User: Which surface of the PEP-CTERM sorting domain-containing protein from Methylomonas does this three-helix minibinder cover? These are the two chains.
Target: MKKIHALLAVLTLLSTTAQADLTWIDATQHDANQVDYFSFQVDAAGEVNIYTASNAPFNPLLTLWTTTAANPTAADWTKLAFNDDRATANFFETTNSKDSQLVLNLGIGNYLATITGFGNNTLGNTLSSGFSGGGSFSSTFLYSLNIDSSVVSALESANPPAAVPLPATAWMLISGLMGVLGISKRKSR
Starting binder: DELAEEIIAVLKDVVNIFRQNIPSPEEKEYYSEILDEVAEDYPDHFTLQRLVRILRKLLEQEQ

Computed backbone of the complex, before any changes:
């Protein structure tokens, strides 16, 4: 029997009380035009250390976006900060000197992070301006997006924000249509 | 594959334990043996190799 199976059973029991301060998502870049989106929530004002961990030759660009909108479209996401020089946060992970990092104080709210390859740049101050495409790409790049913070939750891969808002009446209509379709099925039986 | 995902989940929790607590000499020995096995059994696994590197560094902490 492998020592790993027995030892992992013991580790699982020991680790059930841990508080998670470091969280991450593994991701892959597949082409030069790809933009990866990650959402997270800040639950209390505090420091957020967000960074990539990857291998050379990947050169990730990290951009952080903020919004005050309740249901933000691409135009509602404003660039807050982008790819800073690595400081000390990656001393655990020294495999790629081109990894990106941002360390800042954030207020309570919802945030997006975007990852692109070097050269695939933001074209304006909001997400609605889009990205240039044409990032440096030689092969599929594996990386993780990491958040080291005591005030962050709900780190998830995200879809791009919608380009235009749906009116409140459109949401009511969609919800009502789904309800009518359900009622119609019962009646036809 | 399923074993790798279980190892990842446990080692993520252990990372956060040892970021907050200095490991004892017994814990250093115990986890070092596990990390050696993981590194040997999953030499090309991006996430597991990353966890091995992080934890080895955390196990080097002193009082």
């Amino acid at each position: 029997m492998k020592k790993i199976h027995a030892l992992l059973a013991v580790l699982t029991l020991l680790s059930t009380t841990a508080q998670a301060d470091l969280t991450w998502i593994d991701a892959t870049q597949h082409d030069a035009n790809q933009v990866d989106y990650f959402s997270f929530q800040v639950d209390a004002a505090g420091e957020v250390n967000i960074y990539t961990a990857s291998n050379a030759p990947f050169n990730p660009l990290l951009t952080l976006w903020t919004t005050t909108a309740a249901n933000p479209t691409a135009a509602d996401w404003t660039k807050l900060a982008f790819n800073d020089d690595r400081a000390t946060a990656n001393f655990f992970e020294t495999t790629n000197s081109k990894d990106s990092q941002l360390v800042l104080n954030l207020g309570i709210g919802n945030y997006l992070a975007t990852i692109t390859g070097f050269g695939n740049n933001t074209l304006g101050n909001t997400l609605s301006s889009g990205f240039s495409g044409g990032g440096s790409f030689s092969s599929t790049f594996l990386y993780s997006l990491n958040i080291d913070s005591s005030v962050v939750s709900a780190l998830e891969s995200a879809n791009p924000p919608a380009a235009v808002p749906l009116p409140a009446t459109a949401w009511m209509l969609i919800s009502g249509l789904m309800g009518v379709l359900g009622i119609s099925k019962r009646k036809s039986r | 594959d399923e074993l790798a995902e279980e190892i990842i989940a446990v080692l993520k929790d252990v990372v956060n334990i040892f970021r907050q607590n200095i490991p004892s000499p017994e814990e250093k020995e115990y986890y070092s043996e596990i990390l050696d096995e993981v590194a040997e059994d999953y030499p090309d696994h991006f996430t597991l190799q990353r966890l091995v590197r992080i934890l080895r560094k955390l196990l080097e902490q002193e009082q």

Advisor: It covers a mixed surface: a greasy helix near the target's start (L7, V10, L11, L14), the loop after it (A18 to D21), strand residues including W24, D26 and Y143, and a second loop at F91, F92 and E93. The binder's helix 1 places N16 and Q20 against the first loop, with R19 near D148. Helix 2 lies along the target's opening helix. Helix 3 sets F46 by L142 and Y143, T47 by D26, R50 by E93 and N146, and I54 and L58 by F92. No experiment stands behind any of this: the structures are computed, and each effect is judged from a model's confidence in the predicted interface.

User: Take R50K, in helix 3. What does that candidate do?

Advisor: It is predicted to destabilize the complex, so the parent stays the starting design. In the parent, R50 packs against the target's W24 and A53, forms a salt bridge with E93 and hydrogen-bonds to N146. The model does not place K50 reliably. Lysine keeps the positive charge but has fewer hydrogen-bonding groups than arginine, which may be why it is a poorer substitute.

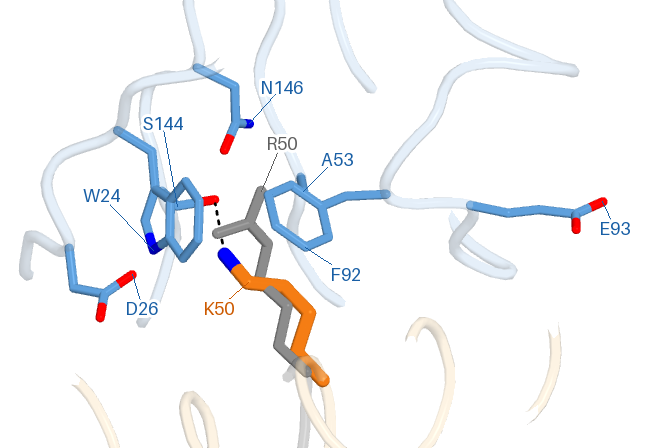
Close-up of R50K, with the old side chain in gray, the new one in orange and target residues W24, D26, A53, F92, E93, S144 and N146 in blue. In every panel, a dashed line is a polar contact in that particular model; some don't hold up in repeat predictions, and the text doesn't count them.

User: And F46Y, also in helix 3?

Advisor: Predicted binding is weaker, and F46 stays. That is not obvious from the contacts: Y46 still packs on the target's L142 and Y143, adds D26, and gains hydrogen bonds to the backbone of A53 and S144. On the other side, contact with S54 goes, and the neighbouring T47 no longer packs on D26. The added hydroxyl finds polar partners, yet the contacts do not settle why the prediction falls.

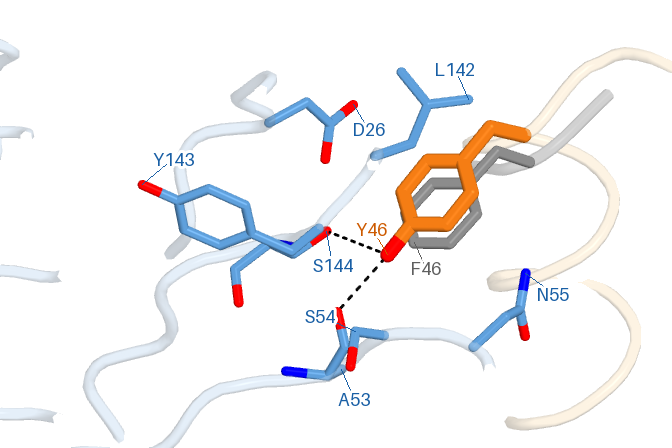
Close-up of F46Y beside target residues D26, A53, S54, N55, L142, Y143 and S144.

User: What follows from N16L, in helix 1?

Advisor: This change is predicted to be severely damaging, and the parent is kept. N16 sits against the target's A20, and its side chain hydrogen-bonds to the backbone of D21 and L22. L16 has no dependable position in the model. Leucine cannot make hydrogen bonds through its side chain, so losing that polar link is a likely cause.

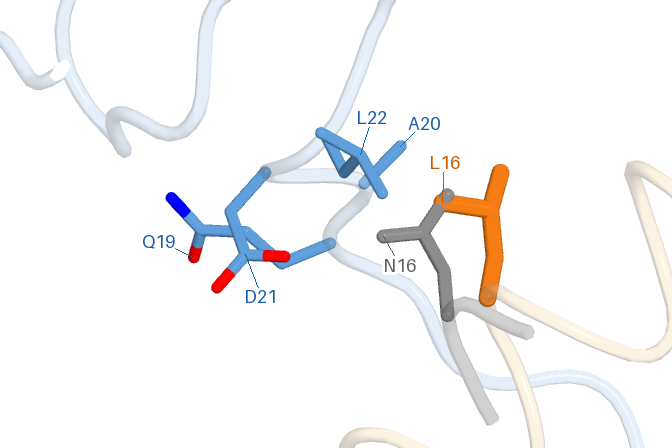
Close-up of N16L beside target residues Q19, A20, D21 and L22.

User: How does R53T fare, further along helix 3?

Advisor: It is predicted to be damaging, so R53 remains. R53 packs on the target's T95, and T53 makes no lasting contact. Other contacts go too: Y31 with L11, F46 with S54, and the salt bridge from R50 to E93. Threonine is much shorter than arginine, which probably explains the lost contact with T95; the more distant losses are harder to account for.

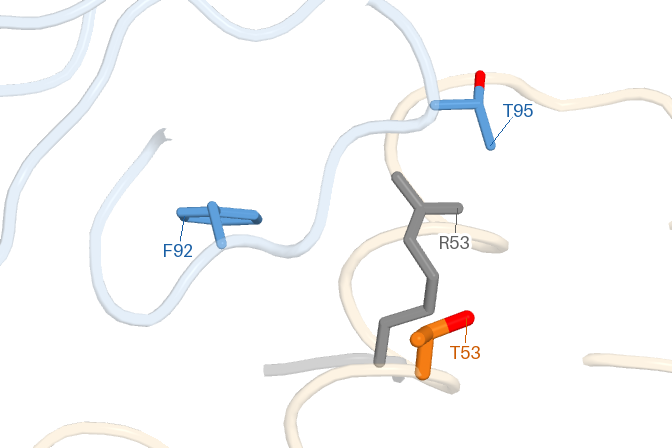
Close-up of R53T beside target residues F92 and T95.

User: Suppose the candidate carries V15L+N16L, side by side in helix 1.

Advisor: Predicted binding is much weaker, and neither change is carried forward. V15 only grazes the target's L22, while N16 holds the backbone of D21 and L22. Neither new leucine is placed with confidence. N16L did similar harm alone, so it may account for much of this, though V15L's share cannot be separated.

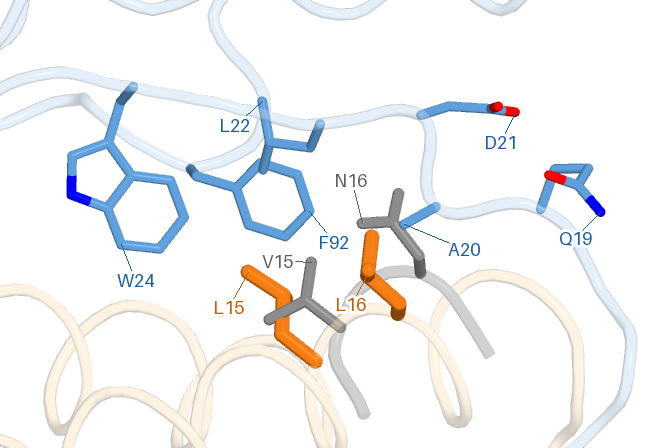
Close-up of V15L and N16L beside target residues Q19, A20, D21, L22, W24 and F92.

User: What about K12P+Y30L, one change in helix 1 and one in helix 2?

Advisor: The pair is predicted to destabilize the complex, and the parent is unchanged. K12 packs on the target's W24; Y30 has only slight contact with L7 and V10. The model is unsure where either replacement goes. Proline tends to disrupt helices, so K12P is a plausible culprit, but the two were not tested apart.

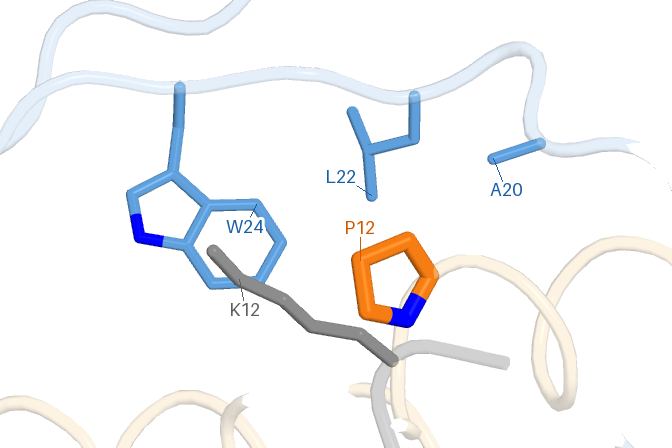
Close-up of K12P beside target residues A20, L22 and W24.

User: Then I34L+D41K, both in helix 2?

Advisor: Together they are predicted to be tolerated, with next to no change, and the parent is retained. L34 keeps I34's contact with the target's L7 and adds K3 and I4. D41 loses its salt bridge with K2, and K41 packs on M1 instead. One greasy side chain replacing another is a mild swap, and any cost of the lost charge pair may be offset elsewhere.

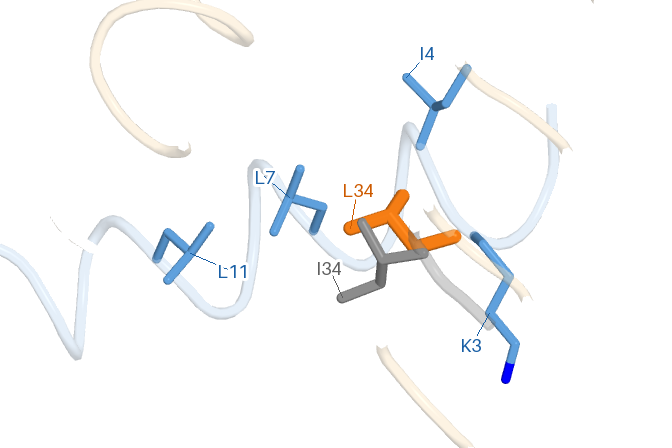
Close-up of I34L beside target residues K3, I4, L7 and L11.

User: And Y31R+L58Y, in helices 2 and 3?

Advisor: Predicted binding drops sharply, so both original residues stay. Y31 packs on the target's L11 and L58 on F92, both greasy contacts. Neither new side chain settles into a trustworthy position. Placing a charged arginine near L11 probably suits that surface poorly, but the result belongs to the pair.

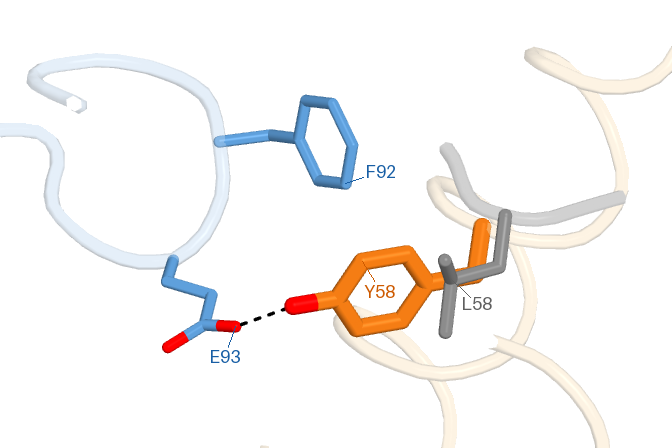
Close-up of L58Y beside target residues F92 and E93.

User: Consider N16Y+L51F, a larger side chain in helix 1 and another in helix 3.

Advisor: It is predicted to be strongly destabilizing, and the parent does not move. N16 gives up its place beside the target's A20 and its hydrogen bonds to the backbone of D21 and L22; L51 gives up its packing on W24. Neither aromatic replacement is modelled with confidence. Both are bulkier than what they replace, so crowding is possible, though which one matters more is unknown.

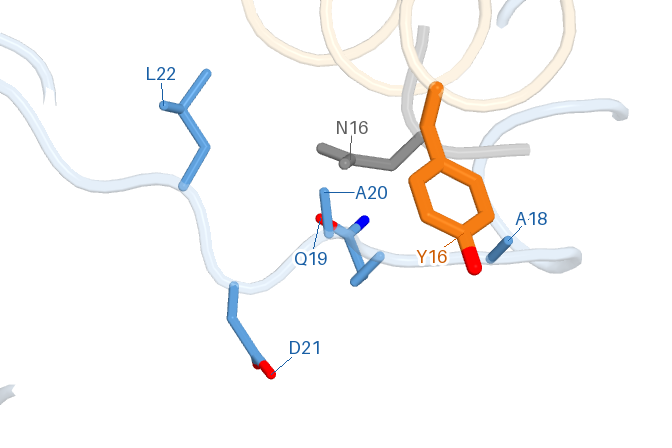
Close-up of N16Y beside target residues A18, Q19, A20, D21 and L22.

User: How about T47S+L51R in helix 3?

Advisor: The combination is predicted to be damaging, and it is dropped. T47 hydrogen-bonds to the target's D26 and packs on it, while L51 packs on W24. The model gives no reliable placement for S47 or R51. Serine retains threonine's hydroxyl, whereas arginine puts a charge where a greasy side chain met an aromatic one, so L51R looks the likelier problem. This candidate cannot prove it.

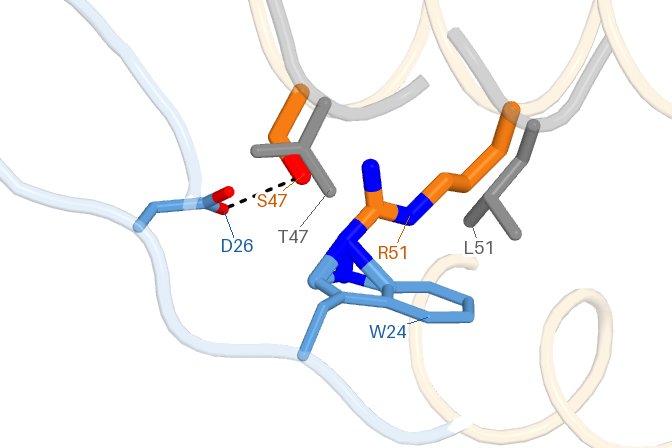
Close-up of T47S and L51R beside target residues W24 and D26.

User: What does Q20Y do, at the end of helix 1 near the target's first loop?

Advisor: It is predicted to be neutral, and the parent keeps Q20. Q20's side chain hydrogen-bonds to the backbone of the target's Q19; Y20 packs on Q19 and bonds to the backbone of A20. Around it, N16 trades its contact with A20 and its bond to D21's backbone for packing on D21, and R19 swaps packing on L22 for a bond to A20's backbone. Tyrosine can also hydrogen-bond, which may be why the exchange evens out.

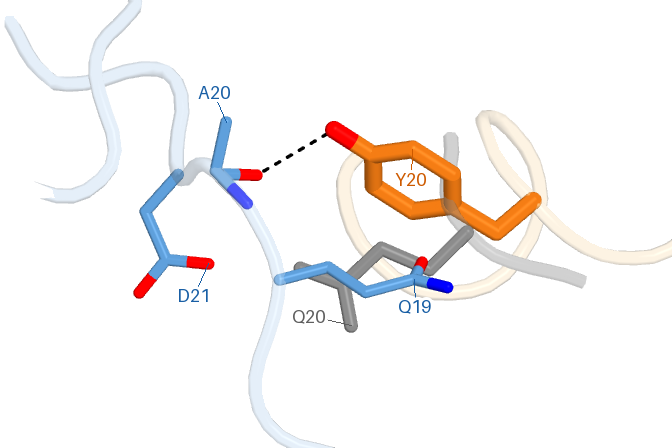
Close-up of Q20Y beside target residues Q19, A20 and D21.

User: And K12L+R50Y, across helices 1 and 3?

Advisor: Predicted binding is far weaker, and the parent stands. K12 packs on the target's W24, and R50 combines packing on W24 and A53 with a salt bridge to E93 and a hydrogen bond to N146. Neither L12 nor Y50 is positioned confidently. Two positive charges disappear, one of them paired with E93, which may explain much of the loss, but the changes came together.

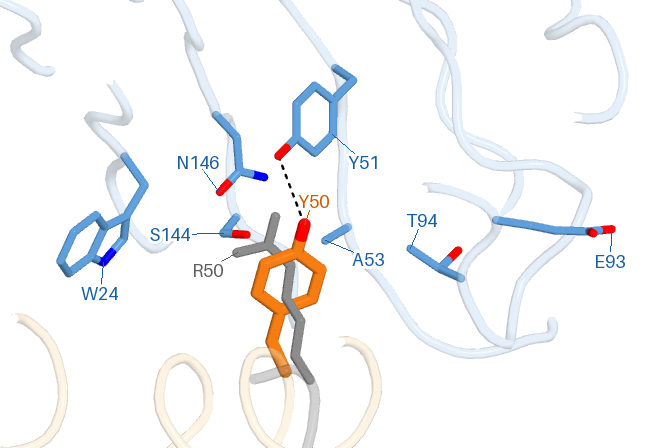
Close-up of R50Y beside target residues W24, Y51, A53, E93, T94, S144 and N146.

User: What of E27L+I54M, in helices 2 and 3?

Advisor: The pair is predicted to stabilize the complex, and this candidate becomes the parent. The contacts do not show why. Residue 27 has no steady contact with the target before or after, and M54 packs on F92 and E93 just as I54 did. E37 even loses its hydrogen bond to the backbone of I4. The gain cannot be assigned to either change.

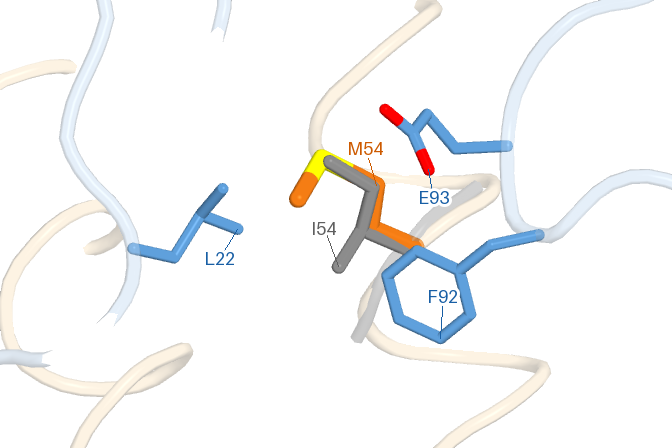
Close-up of I54M beside target residues L22, F92 and E93.

User: On that parent, what about L3I+I34L?

Advisor: These are predicted to be tolerated, with no real gain, so the parent keeps L3 and I34. L3 has only a faint contact with the target's H5, and I3 has none that lasts. L34 packs on K3 and L7, as I34 did. New contacts appear from I17 to L14 and from Y31 to V10. All the swapped side chains are greasy and similar in size, which fits the small effect.

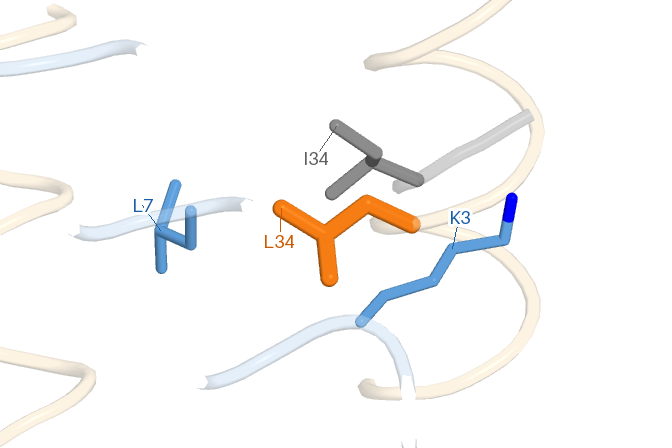
Close-up of I34L beside target residues K3 and L7.

User: And T47S by itself, on the same parent?

Advisor: It is predicted to be advantageous, and S47 joins the parent. S47 keeps the hydrogen bond to the target's D26 but loses the packing on it. Elsewhere L11 gains L7, V15 gains W24 and I17 gains L14. Serine is slightly smaller and still has the hydroxyl, which may let the helices sit closer. The earlier loss with L51R therefore need not be blamed on T47S, though the parent was different then.

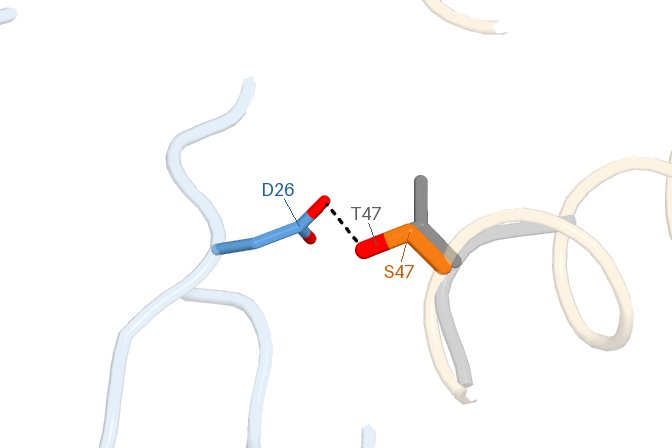
Close-up of T47S beside target residue D26.

User: What happens with N16E+Q20E, two acidic residues in helix 1?

Advisor: The candidate is predicted to be heavily destabilized, so N16 and Q20 stay. E16 still packs on the target's A20 and bonds to the backbone of D21, but loses L22. E20 has no stable contact, where Q20 held Q19. K12 and V15 also lose contacts with W24. E16 places a negative charge close to the negative D21, and that repulsion is a reasonable explanation, with Q20E's part unresolved.

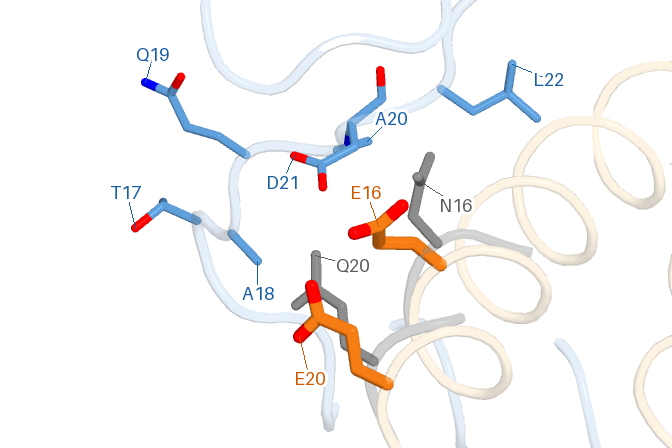
Close-up of N16E and Q20E beside target residues T17, A18, Q19, A20, D21 and L22.

User: And I22V+F46Y, with the first in a loop and the second in helix 3?

Advisor: Predicted binding is stronger, and both changes enter the parent. Residue 22 touches nothing steadily in either version. Y46 packs on the target's D26, L142 and Y143, and hydrogen-bonds to S144 and to the backbone of A53 and S144. The binder also shifts on the target, and I7, V10 and L11 lose contacts with its opening helix. Y46's polar bonds may help, but F46Y alone was unfavourable on the starting design, so the altered parent, the shift or I22V could all contribute.

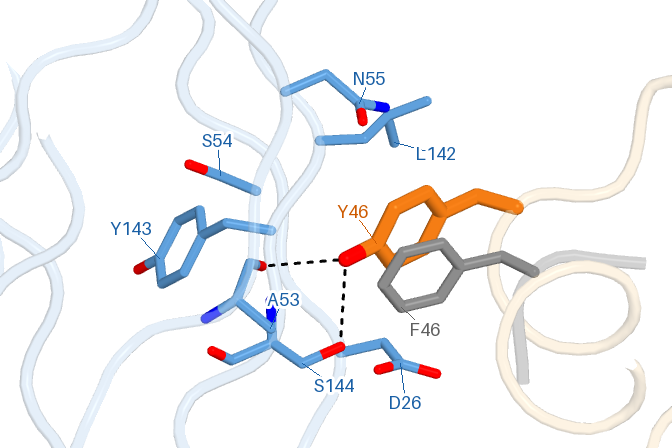
Close-up of F46Y beside target residues D26, A53, S54, N55, L142, Y143 and S144.

User: Which design is the overall best, and how does it compare with the start?

Advisor: It is this last candidate, which carries I22V, E27L, F46Y, T47S and I54M. Its predicted binding is much stronger than the starting design's, and its interface is modelled with confidence, through helices 1 and 3 and the tail after them.
Final binder: DELAEEIIAVLKDVVNIFRQNVPSPELKEYYSEILDEVAEDYPDHYSLQRLVRMLRKLLEQEQ

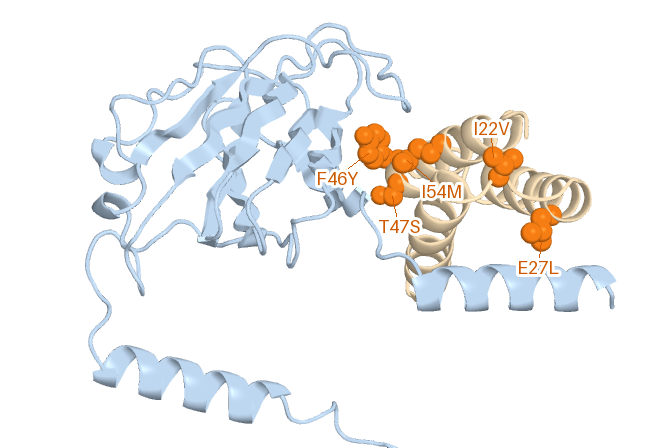
The whole final complex, with the target in pale blue, the binder in pale orange and the side chains that differ from the start as orange spheres.

User: So what does this target want from a binder?

Advisor: The predictions favor a polar, uncharged residue at 16 that can reach the backbone of the target's D21 and L22. Asparagine does this; leucine alone was very damaging, and tyrosine and glutamate failed in pairs. Position 20 is more forgiving: glutamine and tyrosine both serve, while glutamate is suspect.

At 50, arginine is favored beside S144 and N146; lysine was weaker, and tyrosine did badly alongside K12L. R19 pairs with D148, and K12 and K57 reach the backbone of W24 and F91. A small hydroxyl residue suits 47, next to D26, with serine preferred in the later parent. Tyrosine at 46 depends on its surroundings.

Greasy side chains at 51, 54 and 58 suit W24, F91 and F92, though the replacements at 51 and 58 were only tried in pairs. R53 is worth keeping, since threonine weakened the prediction. Position 34 accepts isoleucine or leucine. The things to avoid are negative charge near D21, greasy side chains in place of N16, and, more tentatively, proline at 12 or arginine at 31 or 51.